User: The target is a polymerase nucleotidyl transferase domain-containing protein.

Target sequence: MAEESIIKTVKQYLKELLKAGIPVKFGIMFGSHARNQQHKWSDIDLLVISSLYDELYSREDINLLWRTAARTDSRIEPIPVGVNRWKNDDVSTIIETARRDGILIKA

Starting binder: MNQEQVLFYQALEDLYAARKAGDNKLALTNIRQFWSMLLIGGVLPEMIPDIKETIDITEEIIEEWKEAGIDTSKAKRVLARFKALYKKLTQ

A model of the two together, with the target as the first chain:
């Protein structure tokens, strides 16, 4: 079970991304927090699902993702994933793991 | 190269700049970004030496922080992720 405070900070992060102009569809939290295996210093592994990442995106788009995490909760490890890749990718172990074990979080 | 592999090399340039500036916190942030680009974009054989160098830089940061009394736990988790990847790529 994911801790309510972790879900709250992830929701806040996704809202900050929306304010910054990233069209976030949702996040998928996976890893130790999704499996309830966290300790207090555990990273928050988060796929950020956005149509922005379906097209060519820039280094600055990635920098914004990470700067926003640093301002919100530095435990957040964001991974940009396009909507089409989220729906259709069948070769990436991290996406398969997130589909199986992840928790969908809406802003 | 796909766009995630291009983004890996751009982040690598930023890592070198952060190291030259003595900003190990920024350097580690760039190394954390590498992880996601490699996981999504995949690894070409010619990228393997750059992954090894990233491991070496992370080990240097850990040693510098140990000597300064700075907490190294996040850097060690980053190192473990990259070492596991490197081992898989070189088997």
């Amino acid at each position: 079970m994911a801790e309510e405070s972790i879900i709250k900070t992830v929701k806040q992060y996704l809202k900050e991304l929306l304010k910054a102009g990233i069209p976030v569809k949702f996040g998928i939290m996976f890893g130790s927090h999704a499996r309830n295996q966290q300790h207090k210093w555990s990273d928050i592994d988060l796929l950020v699902i956005s149509s922005l990442y379906d097209e060519l995106y820039s280094r600055e788009d990635i920098n914004l993702l990470w700067r926003t995490a640093a301002r919100t909760d530095s435990r957040i490890e964001p991974i940009p994933v396009g909507v089409n890749r989220w729906k259709n990718d069948d070769v990436s172990t991290i996406i398969e793991t997130a589909r199986r074990d992840g928790i969908l979080i809406k802003a | 190269m796909n766009q995630e592999q291009v983004l890996f090399y751009q982040a690598l340039e930023d890592l070198y700049a952060a190291r030259k500036a003595g900003d190990n916190k920024l350097a580690l942030t760039n190394i954390r970004q590498f992880w996601s680009m490699l996981l999504i974009g995949g690894v070409l054989p010619e990228m393997i030496p750059d992954i090894k160098e990233t491991i070496d830089i992370t080990e240097e940061i850990i040693e510098e922080w140990k000597e300064a009394g700075i907490d190294t736990s996040k850097a060690k988790r980053v190192l473990a992720r990259f070492k596991a990847l490197y081992k898989k790529l070189t088997q």

All structures and binding effects discussed here are computed predictions, not measurements.

In the first trial, does the R77E and R81I variant represent an improvement in binding?

Reply: No, it is a predicted regression. On binder helix 4, Arg77 pairs with target Asp43 and hydrogen-bonds to the Trp41 backbone, while binder Arg81 pairs with target Asp45 and Glu77. The variant cannot be placed reliably, but trading positive charges for a negative one and a hydrocarbon probably suits this acidic patch poorly. The starting design remains the current lead.

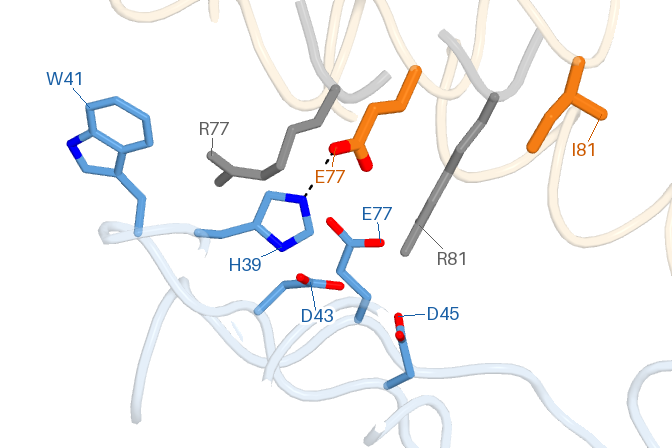
R77E and R81I near target Trp41, Asp43, Asp45 and Glu77, with old side chains gray, new ones orange and target residues blue. Here and below, any dashes link polar atoms that lie close in one sampled model; the description keeps to bonds found in a majority of the models.

User: Is binding impaired by R32V and Q33F?

Reply: Yes, predicted binding is severely impaired, so both are dropped. On binder helix 2, Arg32 and Gln33 rest against target Trp66. The arginine also bonds to target Glu77 and the Ser74 backbone, and the glutamine to target Arg59. Valine and phenylalanine side chains cannot make those polar links, a possible cause, though the variant's position on the target is uncertain.

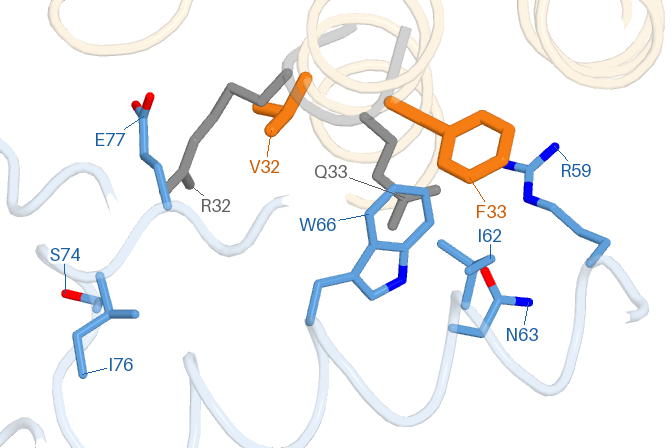
R32V and Q33F near target Arg59, Trp66, Ser74 and Glu77.

User: Would you expect N30K and K74R to help this binder engage the target?

Reply: Yes, they should help greatly, and this variant becomes the current lead. On binder helix 2, Lys30 hydrogen-bonds to target Asn63, whereas the asparagine reaches Arg59. On helix 4, Arg74 keeps the salt bridge to target Asp43 and, with its broader charged head, adds hydrogen bonds to target Ser74. Elsewhere, binder Glu13 gains a salt bridge to target Arg59, while binder Gln33 lets go of it. Neither mutation can be credited alone.

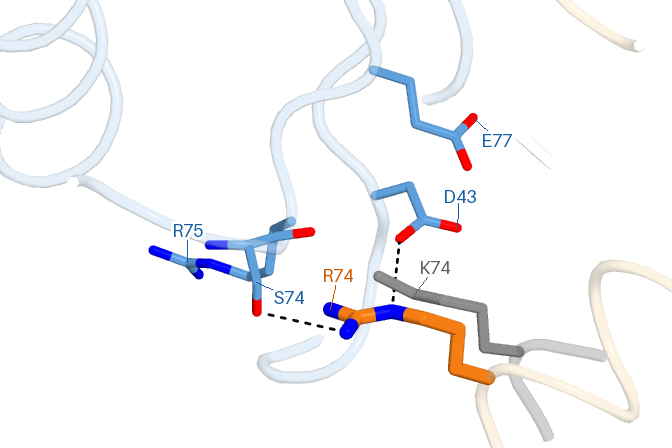
K74R near target Asp43, Ser74 and Glu77.

User: Does the L7K and D14S variant enhance binding?

Reply: No, it sharply reduces predicted binding, and the current lead stands. On binder helix 1, Leu7 lies against target Tyr57, Arg59 and Ile62. Lysine keeps some packing and bonds to the Tyr57 backbone, but brings charge to a partly nonpolar spot. Binder Ser14 loses the aspartate's salt bridge to target Arg59. Either change could be costly.

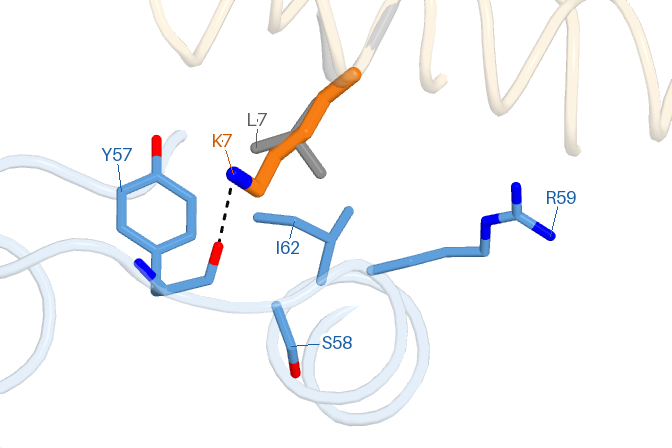
L7K near target Tyr57, Ser58, Arg59 and Ile62.

User: Explain what E13Q and R81N do to binding.

Reply: They greatly impair modelled binding and are not kept. On binder helix 1, Gln13 only grazes target Arg59, where glutamate forms a salt bridge. On helix 4, the short Asn81 loses the bridge to target Glu77 and finds no lasting partner. Removing complementary charge at both sites is the likely cause.

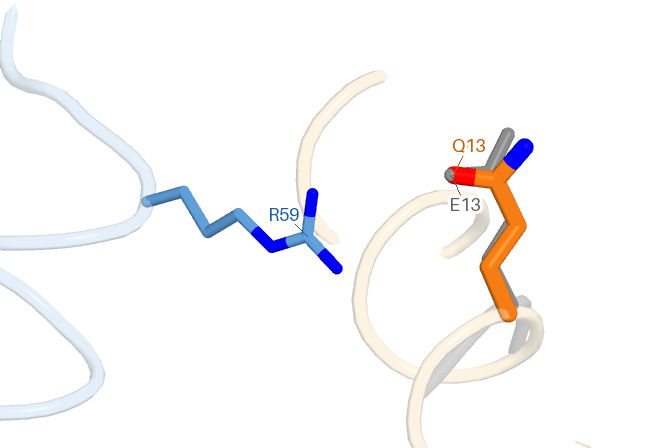
E13Q near target Arg59.

User: Does the R32I and R77I variant represent an improvement?

Reply: No, it is a large predicted regression, so the current lead stays. Binder Ile32 still touches target Trp66 and Glu77, but loses the arginine's salt bridges to Asp43 and Glu77 and its bond to the Ser74 backbone. Binder Ile77 gives up target Trp41 and scarcely reaches Asp43. Binder Arg74 and Arg81 form new bridges to those acids, apparently without making up the loss.

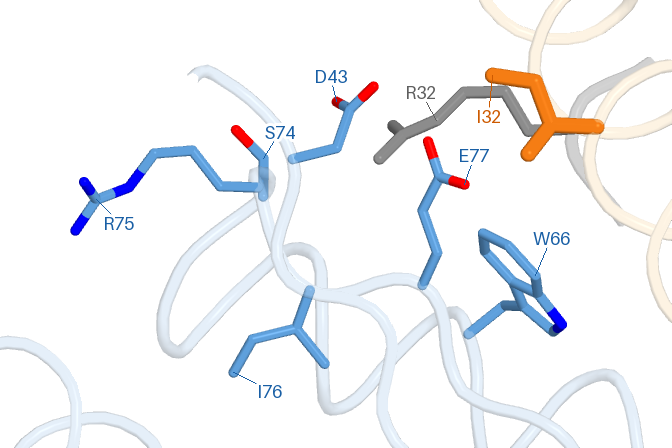
R32I near target Asp43, Trp66, Ser74 and Glu77.

User: Is binding impaired by Q10E and I40L?

Reply: No, predicted binding is preserved, though neither mutation is carried forward. On binder helix 1, Glu10 stays against target Arg59 and adds a hydrogen bond from its own backbone. On helix 2, Leu40 retains target Ile79 and Arg85 but loses Val81 and Ile95. New packing by binder Ser36 and Leu39 may offset that.

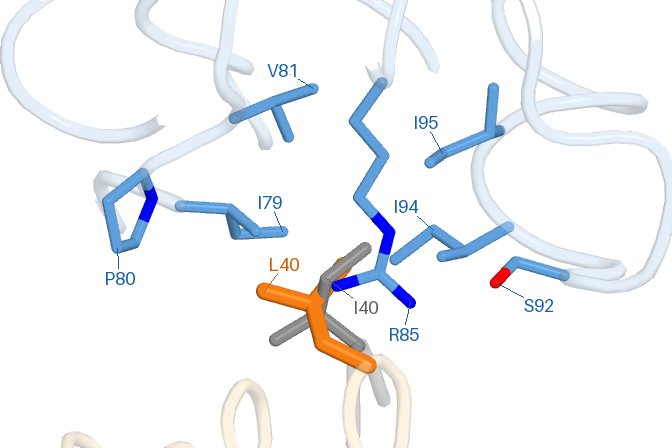
I40L near target Ile79, Val81, Arg85 and Ile95.

User: Would you expect Q3L and Q10E to help engagement?

Reply: No, modelled engagement seems unaffected, and the current lead is unchanged. On binder helix 1, Leu3 loses the glutamine's hydrogen bonds to the target backbone at Glu55 and Tyr57 but still leans on Leu56 and Tyr57. Binder Glu10 again adds a backbone bond to target Arg59. Packing may be enough at position 3.

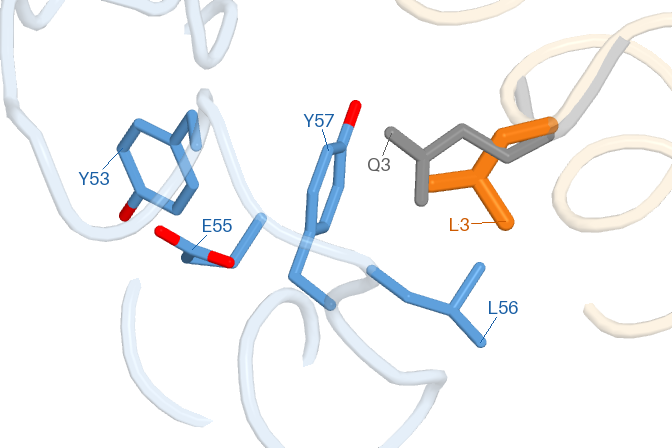
Q3L near target Glu55, Leu56 and Tyr57.

User: Does the L39H and R77Y variant enhance binding?

Reply: No, it strongly reduces predicted binding and is set aside. On binder helix 2, position 39 shifts from target Ile79 to Ile94, bringing a more polar group to a nonpolar surface. Binder Tyr77 loses the arginine's hold on target Trp41 and its salt bridge to Asp43. This fits the earlier setbacks involving position 77, although the histidine may contribute.

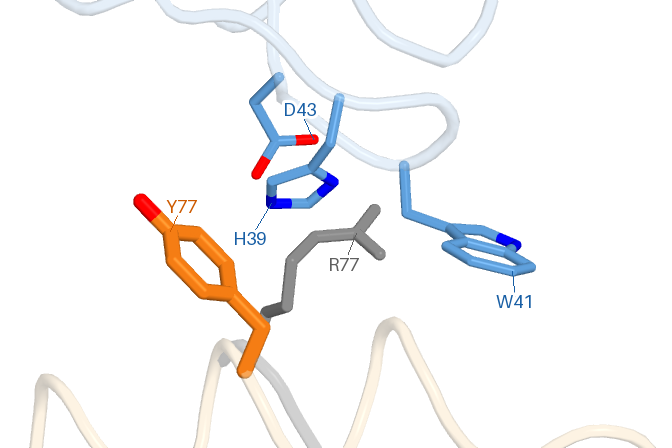
R77Y near target His39, Trp41 and Asp43.

User: Explain what Q3Y and Q33V do to binding.

Reply: They leave predicted binding about the same and are not adopted. Binder Tyr3 keeps the packing on target Leu56 and Tyr57 and the bond to the Tyr57 backbone, losing the one to Glu55. Binder Val33 leaves target Ile62 but still meets Trp66. Neither site seems to require glutamine.

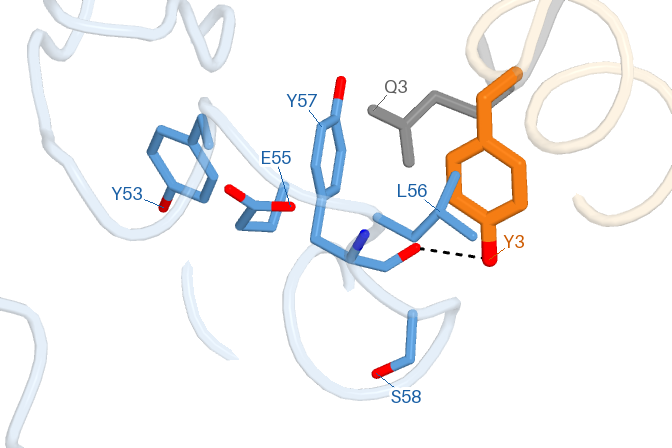
Q3Y near target Glu55, Leu56 and Tyr57.

User: Does the E4W and Q33L variant represent an improvement?

Reply: No, computed binding is neither better nor worse, so the current lead holds. Binder Leu33 covers target Ile62 and Trp66 as glutamine does. On helix 1, Trp4 merely brushes target Tyr57 and Arg85, giving up the glutamate's hydrogen bond and salt bridge. Those links may be dispensable, or other changes may mask their loss.

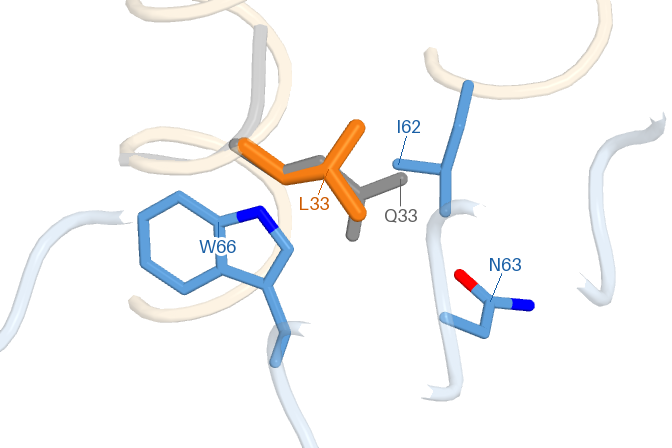
Q33L near target Ile62, Asn63 and Trp66.

User: Is binding impaired by Q10E and R81K?

Reply: Yes, it is predicted to be impaired, and the pair is dropped. Binder Glu10 stays against target Arg59. Binder Lys81 keeps the bridge to target Glu77 and adds one to Asp43, which binder Arg32 loses. Since Q10E is tolerated in earlier trials, suspicion falls on the lysine, which may rearrange the charged network unfavorably.

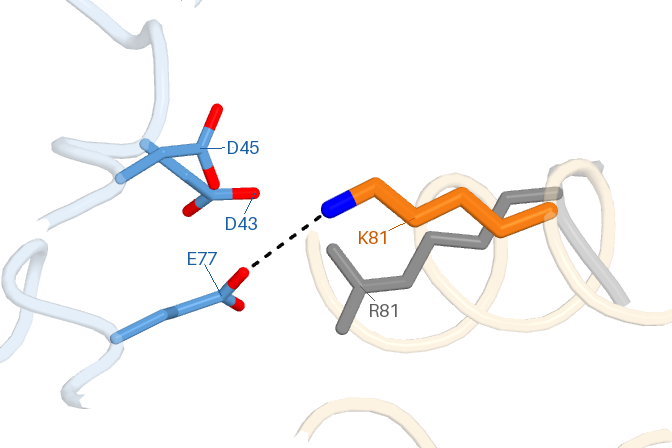
R81K near target Asp43, Asp45 and Glu77.

User: Would you expect Y16F and F34M to help engagement?

Reply: Yes, they should help, and both join the current lead. Binder positions 16 on helix 1 and 34 on helix 2 have no persistent target contact before or after. Elsewhere, binder Ser36 gains a bond to the target's Pro78 backbone, Gln10 bonds to target Arg59, and Arg81 regains target Asp45, while Arg32 loses target Asp43. The helices may settle differently, but direct contacts do not explain the gain.

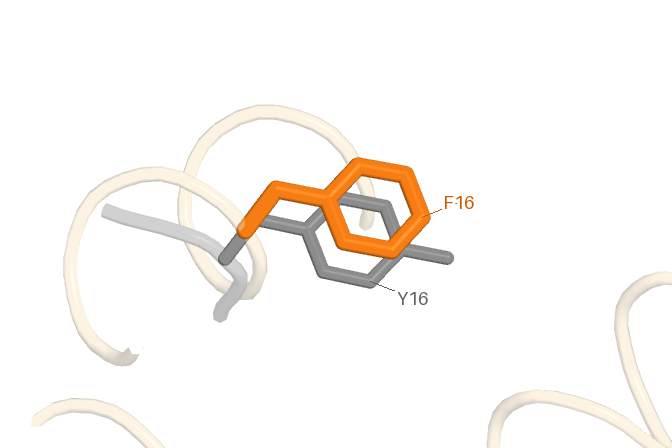
Y16F, with no target residue near enough to show.

User: Does the Q3F and R74Q variant enhance binding?

Reply: No, it reduces predicted binding and is not kept. Binder Phe3 still rests on target Leu56 and Tyr57 but loses the hydrogen bonds to the target backbone, and nearby binder Glu4 and Leu7 also shed contacts. Binder Gln74 bonds to the backbone of target Ser74 but no longer to its side chain. This trial cannot separate the two effects.

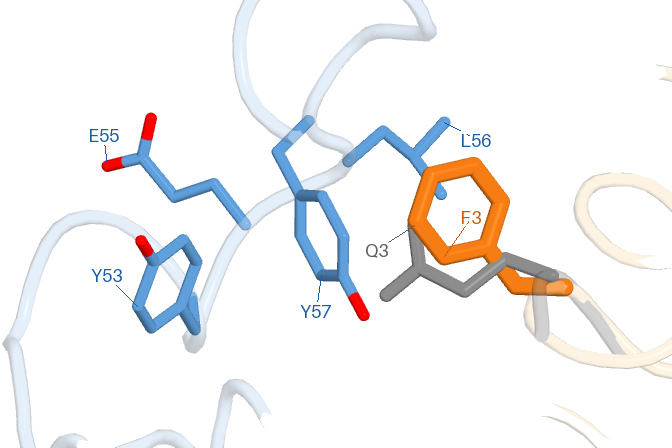
Q3F near target Glu55, Leu56 and Tyr57.

User: Explain what Q10E and R74Q do to binding.

Reply: They leave modelled binding essentially unchanged, and the current lead stays. Binder Gln74 again holds only the backbone of target Ser74, while binder Glu10 adds a salt bridge to target Arg59. Either that bridge compensates for R74Q, or R74Q costs little and the previous setback owes more to Q3F.

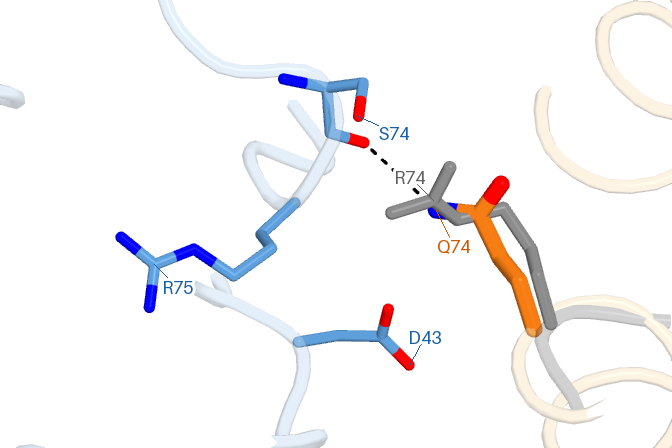
R74Q near target Asp43, Ser74 and Arg75.

User: Does the Q10Y and R77K variant represent an improvement?

Reply: No, it is a predicted regression, and both are discarded. Binder Tyr10 touches target Arg59 but loses the backbone hydrogen bond. Binder Lys77 retains the bridge to target Asp43 but not the bond to the Trp41 backbone. Charge alone may be insufficient at position 77, though the tyrosine and contacts lost by binder Glu4 and Leu7 could also matter.

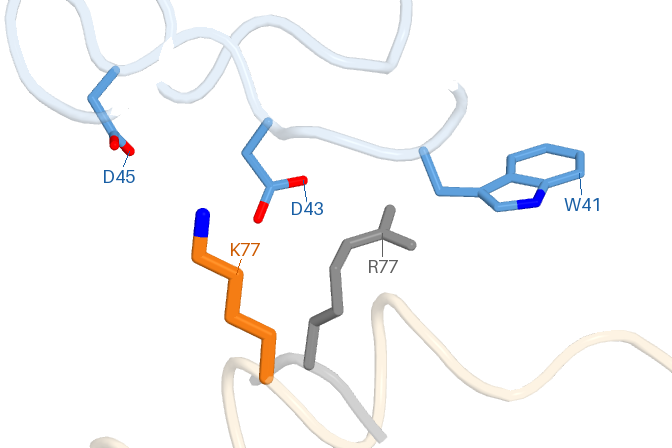
R77K near target Trp41, Asp43 and Asp45.

User: Which design is best overall, and what does this target want from a binder?

Reply: The best carries N30K, K74R, Y16F and F34M. It is predicted to bind far better than the start, with a confidently modelled interface.

Final sequence: MNQEQVLFYQALEDLFAARKAGDNKLALTKIRQMWSMLLIGGVLPEMIPDIKETIDITEEIIEEWKEAGIDTSRAKRVLARFKALYKKLTQ

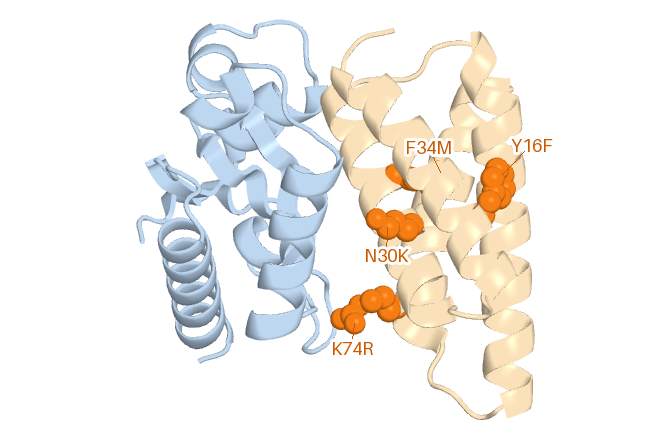
The final complex, with the target pale blue, the binder pale orange and side chains that differ from the start as orange spheres.

The predictions favor arginines at binder positions 32, 77 and 81, facing the target's acidic Asp43, Asp45 and Glu77, and acids at binder positions 13 and 14, facing target Arg59. They also favor Lys30 together with Arg74, donating hydrogen bonds to target Asn63 and Ser74. Nonpolar contact comes from binder Leu7 against target Tyr57 and Ile62, Met37 against target Pro80, and Ile40 against target Ile79 and Ile95. Away from the interface, binder Phe16 and Met34 are favored as a pair.

The binder appears to tolerate leucine or tyrosine at 3, tryptophan at 4, glutamate at 10, valine or leucine at 33, and leucine at 40, without predicted gain. The predictions argue against replacing arginine at 32, 77 or 81, even with lysine at the latter two, against neutralizing 13 or 14, and against lysine at 7. Because every trial pairs mutations, these single-position preferences remain inferences.